The starting design was a 75-residue minibinder directed at a bacterial N-acetyltransferase.

Target sequence: MPPRCCLQGNRVLLRPFSPDDITDDYISWLNDPQVVHFSNQRFHHHTEETCKKYLSSFRGTNHLFLKIVDRQNGLTVGTMTAYVSLHHQTVDMGILIGRRQAWGQGLGQDAWSTLMSWFLEEVKVRKATGGTIRSNLAMVRIMENSGMTLEAVRGGQELLEGKPQDLLYYAKFHASP

Starting binder sequence: MEERISAMAKEAIRLLRILLFQFGPSPDSGQTADEIIEDAEKVAKQPGGTIKDLLERMKDKLPPEAYEALKNLAS

Co-folded model of the target and the binder:
Amino acid sequence: MPPRCCLQGNRVLLRPFSPDDITDDYISWLNDPQVVHFSNQRFHHHTEETCKKYLSSFRGTNHLFLKIVDRQNGLTVGTMTAYVSLHHQTVDMGILIGRRQAWGQGLGQDAWSTLMSWFLEEVKVRKATGGTIRSNLAMVRIMENSGMTLEAVRGGQELLEGKPQDLLYYAKFHASP
Amino acid sequence: MEERISAMAKEAIRLLRILLFQFGPSPDSGQTADEIIEDAEKVAKQPGGTIKDLLERMKDKLPPEAYEALKNLAS
């Protein structure tokens, strides 16, 4: 039986992120240029204080900030965000696999599919979305393998190493009865 | 009028699913999250049921932070 406040995937557990999860490892992920290469987080220096402030910004909202736990070794390997609009019945999702030793093992795919399916099938939102810049091929594959389709492109929206990058938006709708 | 109440009740139940994941049920409720959702759905489907009825039914089933979030949705 899964623990309280837990979503179980094939390889991961997703749980609410708590103040105790602001560890040296977590802070190091956010300051690691390779981890945040495709994220605007690369432009900021992250500290325990800024991480506490970010976590607190989720209190009193409909949004979720989650940790991703590897079921095989019990280690936290990353985080997810879910920005929920109840009025529009939508969720916009984000993911970071911060522990580099956990890369390439399908953990991001499992986490993404697990959370998206829970929102669409259990919470019953109408539409789940995610986005990334075009050159983030790993994230594009995660979204496509989860059954999402490309719905919009903002051409040349962001710069990566001085070069314009398209911003891609993917979506999946709840299946109609 | 009942359609608007039912639509608000459906929205409230979506939030309730999120809150039960985030916070868990109140320790004193004696109910699982699934049982609480089923109860909320029954209240929402009753003829003449109101969002006020739903809030009253959920009051002792959620931790205070979760209940306040549900209550704010209805205001």

The binder sat with its first helix against the target. Its Phe21 lay among the target's Cys5, Cys6, Leu7, Pro16, Leu64, Leu66 and Trp118, while its Ile18 met Leu64, Val84, Phe119 and Val123. Binder residues Glu11, Arg14, Leu15, Arg17 and Gln22 completed the interface.

Binding was never measured, and all structures and outcomes here are computed predictions. Each mutant was made from the baseline, the best design so far, and compared with it.

## Mutant 1: F21S

My read on F21S was a probable large loss in predicted affinity. The binder's Phe21 had filled the hydrophobic pocket around the target's Leu7, Leu64 and Trp118, and with serine the binder could not be placed reliably. A small polar side chain presumably left that pocket empty. Phe21 stayed.

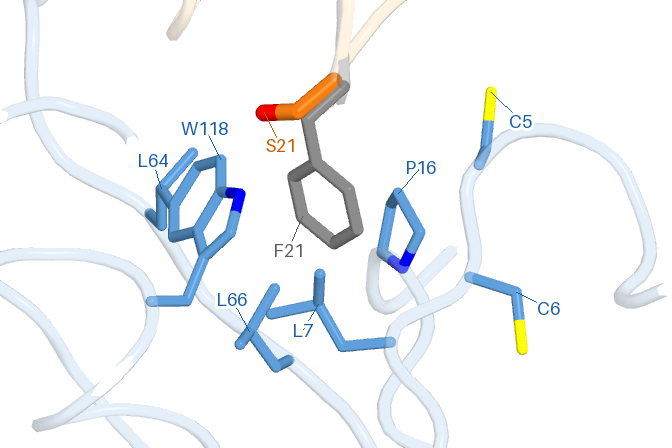
F21S is laid onto the earlier design's pose, with the old side chain gray, the new one orange and target residues including Leu7, Leu64 and Trp118 blue. Each close-up shows one of several predicted models, with close polar atoms joined by dashes; the discussion ignores those that don't recur across predictions.

## Mutant 2: E11R

By the model's reckoning, E11R bound about as well as the baseline. Arginine kept glutamate's contact with the target's Leu86 but lost its hydrogen bond to His87. Neither that bond nor the negative charge seemed essential, and the baseline stood.

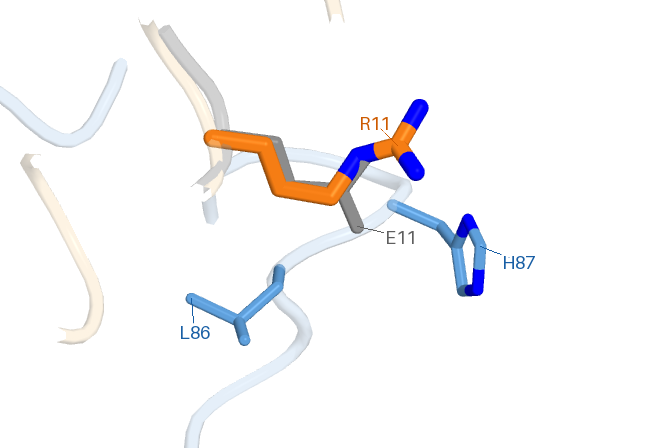
E11R is shown beside the target's Leu86 and His87.

## Mutant 3: R14Y

R14Y was predicted to strongly disfavor complex formation. The binder's Arg14 had rested against the target's Gln89 and Val123, hydrogen bonding to Gln89 and the Lys124 backbone. With tyrosine, no dependable binding arrangement emerged. A rigid ring may have suited this site less well than a flexible chain, and the substitution was dropped.

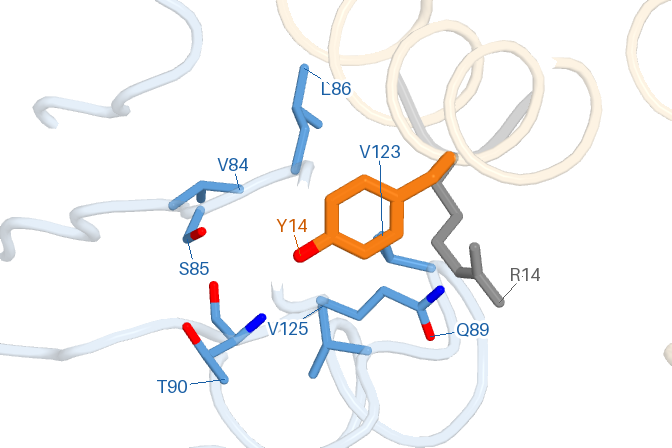
R14Y is shown among target residues including Leu86, Gln89, Val123 and Val125.

## Mutant 4: R17L

With R17L, the modelled interaction was essentially undisturbed. Leucine still lay against the target's Val123 but could not make arginine's hydrogen bond to the Glu122 backbone. Nonpolar contact may have made up for the missing bond. The baseline was retained.

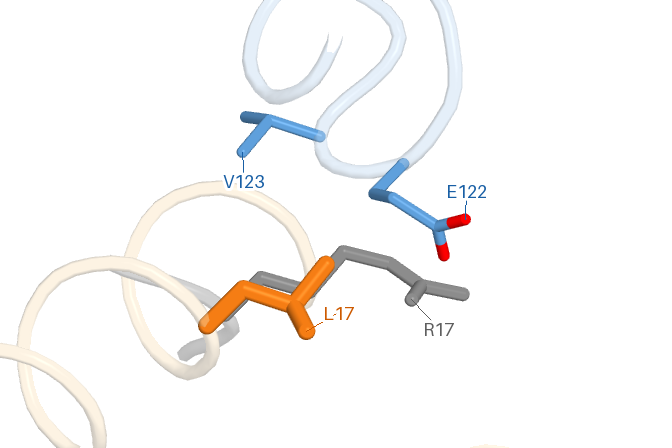
R17L is shown beside the target's Glu122 and Val123.

## Mutant 5: L15V and F21L

The predicted outcome for L15V with F21L was a loss of affinity. The binder's Val15 still touched the target's Leu86. Its Leu21 kept Cys5, Cys6, Leu7 and Trp118 but no longer reached Pro16, Leu64 or Leu66, and its Gln22 also lost Pro16. An underfilled pocket was a plausible cause, although neither substitution was tested alone. Both were dropped.

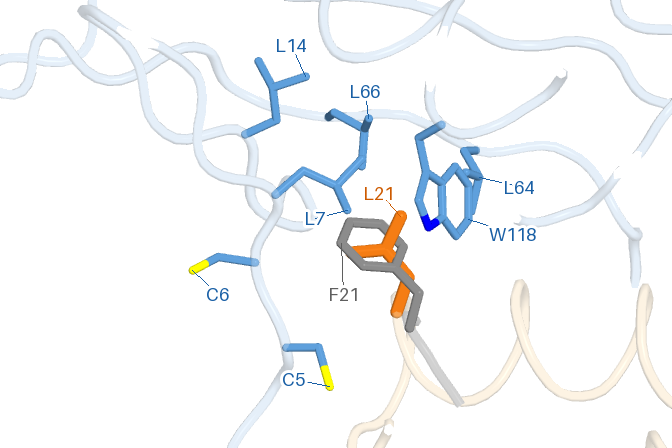
F21L is shown among target residues including Leu7, Leu64, Leu66 and Trp118.

## Mutant 6: F23G

F23G destabilized the computed complex and was not kept. Both phenylalanine and glycine only grazed the target's Cys5. Elsewhere, the binder's Glu11 and Gln22 lost contact with the target's Leu86 and Pro16, respectively, while the target's Arg4 gained contact with binder Ala33 and a salt bridge to Asp34. Glycine is a poor helix former and may have loosened the first helix, shifting how it sat.

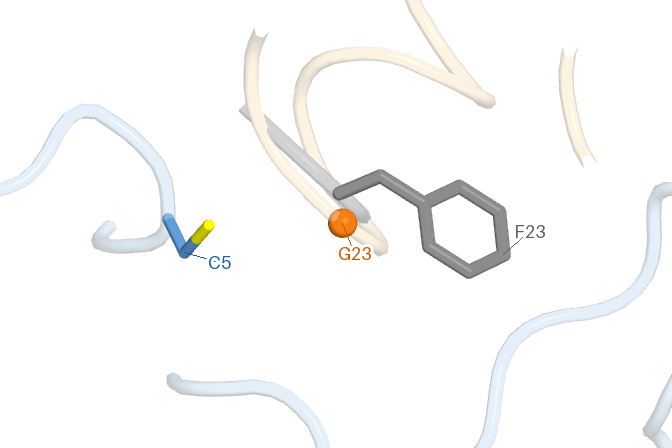
F23G is shown with the target's Cys5.

## Mutant 7: F23D and P25D

I read F23D with P25D as a probable steep drop in predicted affinity. The binder's Phe23 had scarcely met the target and its loop residue Pro25 had no lasting contact, yet the mutant found no convincing placement. Two nearby negative charges might have disturbed the binder's own helix and loop, but their effects could not be separated. Neither was kept.

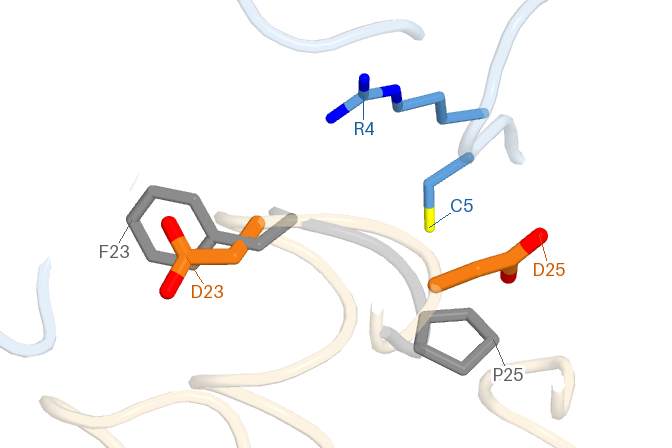
F23D and P25D are shown with the target's Arg4 and Cys5.

## Mutant 8: F21M and F23M

The model rated F21M with F23M about as good a binder as the baseline. Met21 kept much of the target pocket, giving up Pro16 and Leu66 but adding Arg15, while Met23 remained peripheral. The binder's Gln22 traded its Pro16 contact for hydrogen bonds to the target's Thr61 and His63 backbones, and binder Arg14 lost its bond to Gln89. Gains and losses may have balanced. The baseline was unchanged.

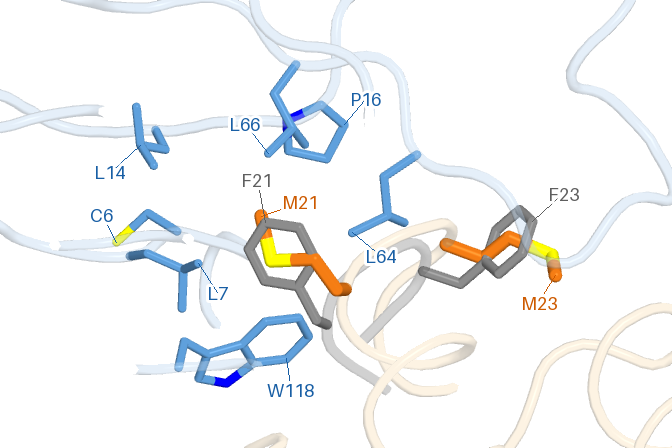
F21M and F23M are shown with target residues including Leu7, Pro16, Leu64 and Trp118.

## Mutant 9: Q22I

Q22I likely disfavored complex formation, according to the prediction. Glutamine had touched the target's Pro16 and Leu64, whereas isoleucine met only Leu64. The binder's Glu11 also lost Leu86, and its Ile18 lost Leu64, suggesting that a side chain branched near the backbone nudged the helix out of place. Gln22 stayed.

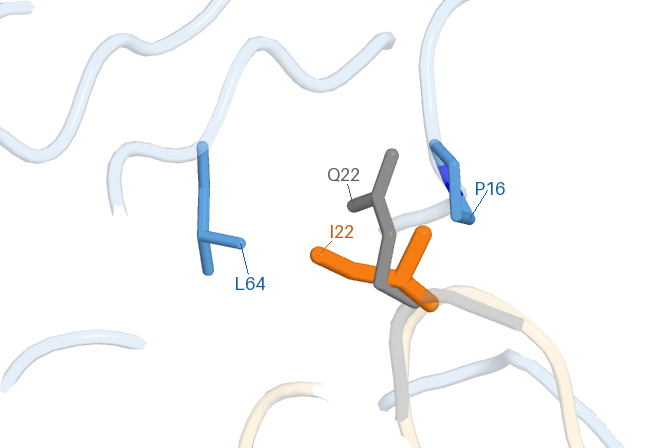
Q22I is shown beside the target's Pro16 and Leu64.

## Mutant 10: R17K

Due to R17K, the predicted interaction was reinforced. Like arginine, lysine hydrogen bonded to the target's Glu122 backbone and lay against Val123. An amine on a hydrocarbon stem suits that pairing of backbone carbonyl and nonpolar side chain, but the unchanged contacts did not explain the gain. This mutant became the baseline.

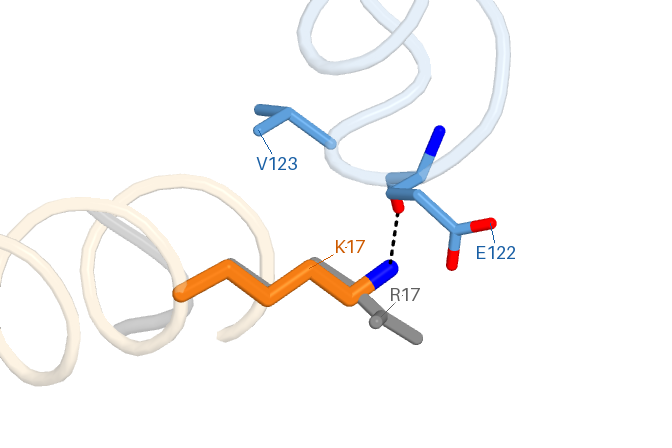
R17K is shown beside the target's Glu122 and Val123.

## Mutant 11: F21W

For F21W, the predicted outcome was a loss of affinity. Tryptophan touched the same target residues as phenylalanine, which in this baseline included Arg15, so the contacts offered no explanation. The larger ring may simply have fitted the pocket less comfortably. Phe21 was retained.

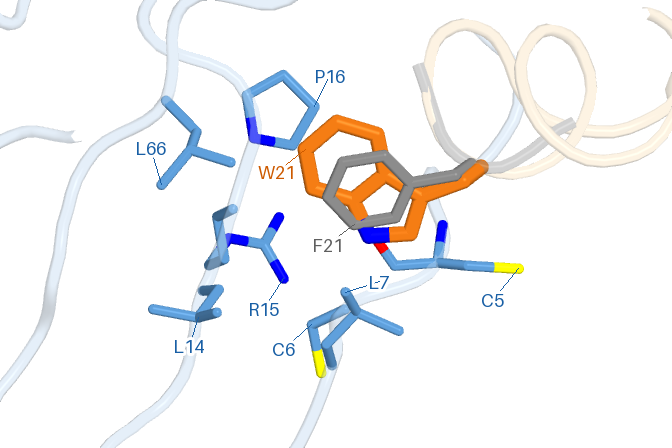
F21W is shown among target residues including Leu7, Arg15, Pro16 and Leu66.

## Mutant 12: E11N and I18D

Together, E11N and I18D greatly destabilized the modelled complex and were discarded. The binder's Glu11 had touched the target's Leu86, and its Ile18 had covered Leu64, Val84, Phe119 and Val123, but the mutant had no trustworthy bound position. Placing a charged aspartate on that hydrophobic patch seemed the likelier cause, since position 11 had tolerated arginine, though I18D was not tested alone.

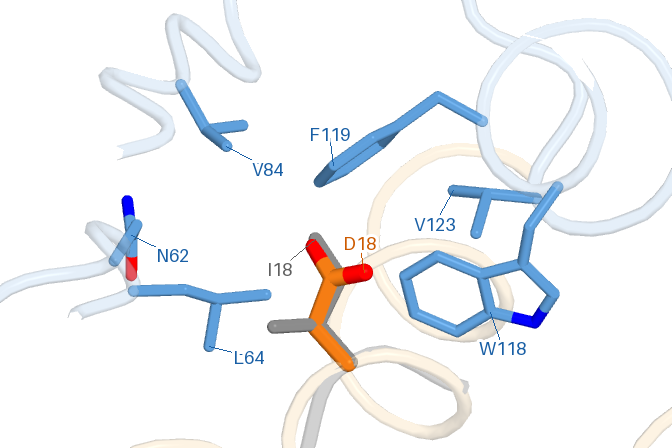
I18D is laid onto the earlier design's pose, with target residues including Leu64, Val84, Phe119 and Val123.

## Mutant 13: K17Q and Q22E

My read on K17Q with Q22E was a probable loss in computed affinity. The binder's Gln17 preserved lysine's contacts with the target's Glu122 and Val123. Its Glu22 kept Leu64, lost Pro16 and hydrogen bonded through its own backbone to the target's Arg4. Removing a positive charge or adding a carboxylate beside a nonpolar surface could each have been costly. Neither was carried forward.

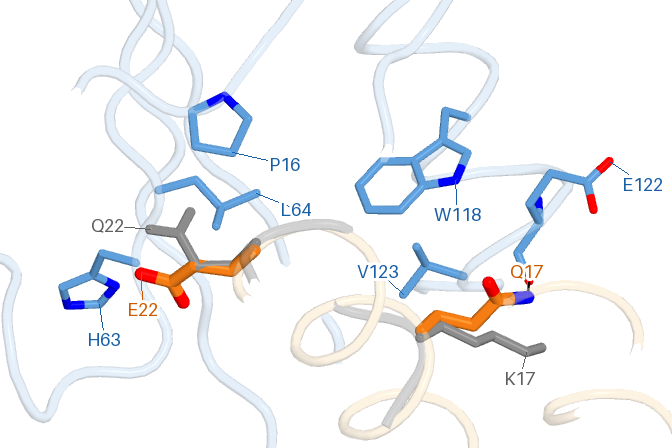
K17Q and Q22E are shown with target residues including Pro16, Leu64, Glu122 and Val123.

## Mutant 14: P27E

By the model's reckoning, P27E was about level with the baseline. Proline in this binder loop had touched the target's Pro2, while glutamate found no consistent partner. That contact apparently contributed little, and the baseline stood.

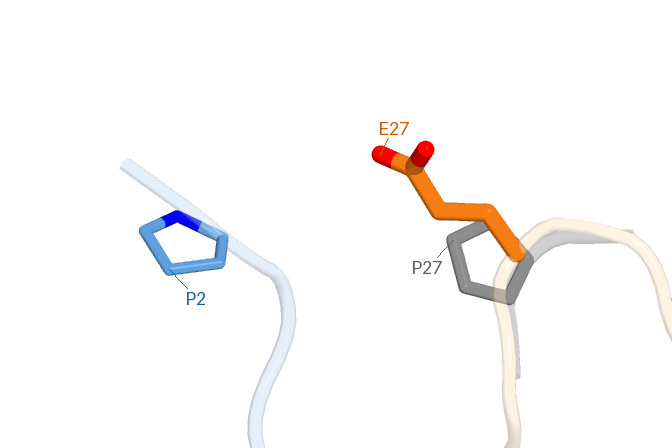
P27E is shown with the target's Pro2.

## Mutant 15: R14Y and L73F

R14Y with L73F was predicted to disfavor complex formation. The binder's Tyr14 kept the contacts with the target's Gln89 and Val123 but lost the Lys124 backbone bond. In the fourth helix, Phe73 settled against the target's Leu86, which leucine had only brushed. Binder Glu11 gained contact and a hydrogen bond with His87, and Lys17 bonded to the Val123 backbone, while Ile18 lost Val123.

Tyrosine again looked unhelpful. The loss was milder than for R14Y alone, but the baseline had also changed, so Phe73 could not be credited. Both substitutions were dropped.

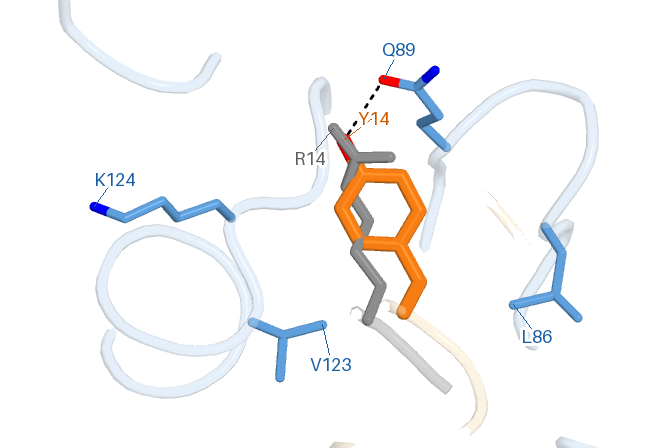
R14Y is shown with the target's Leu86, Gln89, Val123 and Lys124.

## Mutant 16: P27E and A69H

With P27E and A69H, the computed interaction was reinforced. Glu27 again gave up the target's Pro2. In the binder's fourth helix, where alanine had made no regular contact, His69 lay against the target's Gly60 and Thr61 and hydrogen bonded to Asn62. Since P27E alone had been neutral, the gain probably came from histidine, whose polar ring could both reach and bond to this loop. Both substitutions entered the baseline.

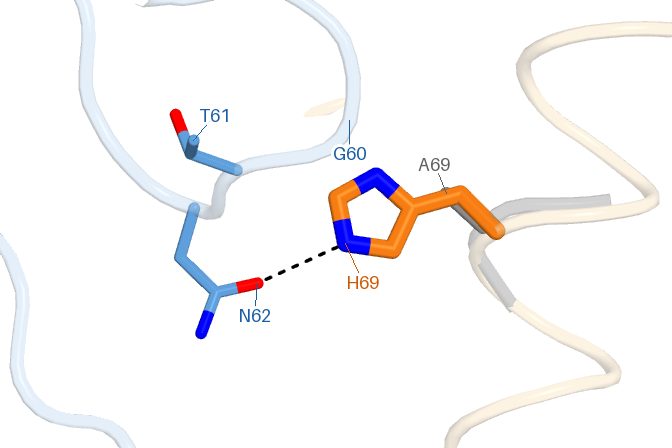
A69H is shown beside the target's Gly60, Thr61 and Asn62.

## Mutant 17: R14M

The predicted outcome for R14M was a gain of affinity. Methionine gave up arginine's hydrogen bonds but stayed against the target's Gln89 and Val123 and added Leu86 and Val125. A flexible nonpolar chain seemed to suit these largely hydrophobic neighbors better than a charged group or a rigid ring.

Binder Glu11 also engaged His87, Lys17 bonded to the Val123 backbone, and Ile18 lost Val123. The same shifts had accompanied a loss in mutant 15, so they were unlikely to explain the gain alone. R14M joined the baseline.

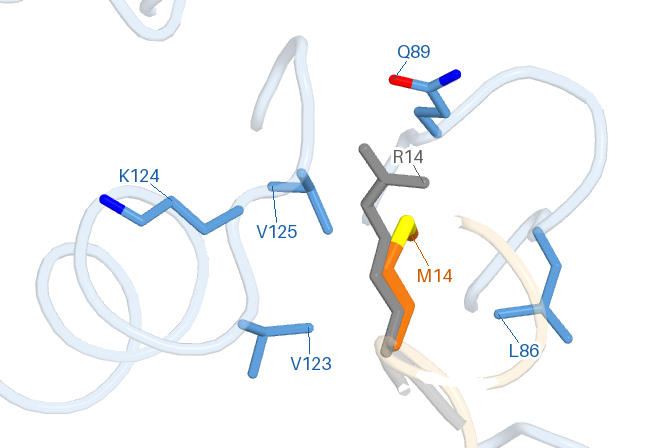
R14M is shown with the target's Leu86, Gln89, Val123, Lys124 and Val125.

## Mutant 18: I18L

I18L left the complex's predicted stability about unchanged. Leucine kept the target's Val84 and Phe119 and added Trp118 and Val123, but both it and the binder's Gln22 lost Leu64. The patch appeared to accept either aliphatic shape, and Ile18 stayed.

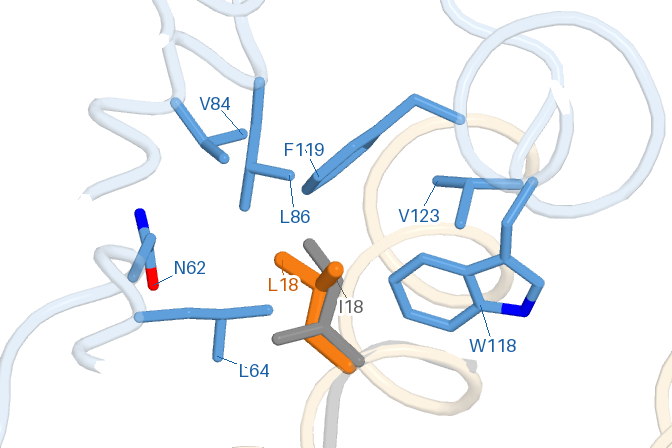
I18L is shown among target residues including Leu64, Val84, Trp118, Phe119 and Val123.

## The final design

The best design carried R14M, R17K, P27E and A69H. It was predicted to bind far better than the start, with a confidently modelled interface.

Final binder sequence: MEERISAMAKEAIMLLKILLFQFGPSEDSGQTADEIIEDAEKVAKQPGGTIKDLLERMKDKLPPEAYEHLKNLAS

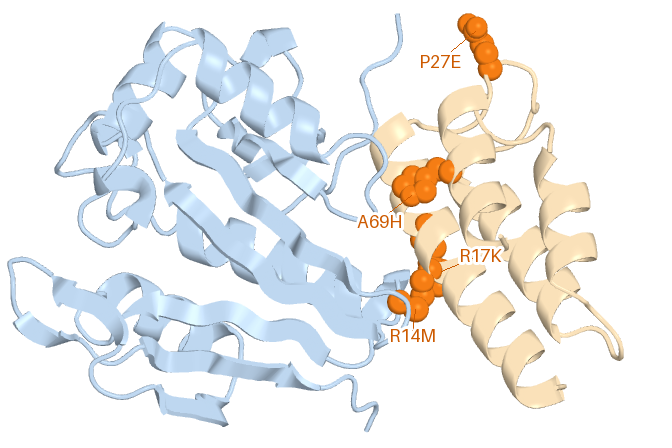
The whole final complex is shown with the target pale blue, the binder pale orange and the side chains that differ from the start as orange spheres.

Against this target, the predictions favored a hydrophobic face on the binder's first helix, built on positions 14, 18 and 21. Phenylalanine suited position 21, in the target pocket around Leu7, Leu64 and Trp118, and methionine was tolerated there alongside F23M. Position 18 took isoleucine or leucine, and position 14 did best with methionine against the target's Leu86, Val123 and Val125.

Around that core, the predictions favored polar binder residues: lysine at 17 for the target's Glu122 and Val123 backbones, glutamine at 22, and histidine at 69 for the loop from Gly60 to Asn62. In the final model, binder Lys10 also bonded to the target's Gln89, Glu65 formed a salt bridge with Arg59, and Leu15 and Leu73 met Leu86. Positions 11 and 27 tolerated changes of charge.

The predictions argued against serine or tryptophan at binder position 21, tyrosine at 14, isoleucine at 22 and glycine at 23. Leucine at 21, glutamate at 22 and aspartate at 18, 23 or 25 also looked risky, though each was seen only in a double mutant.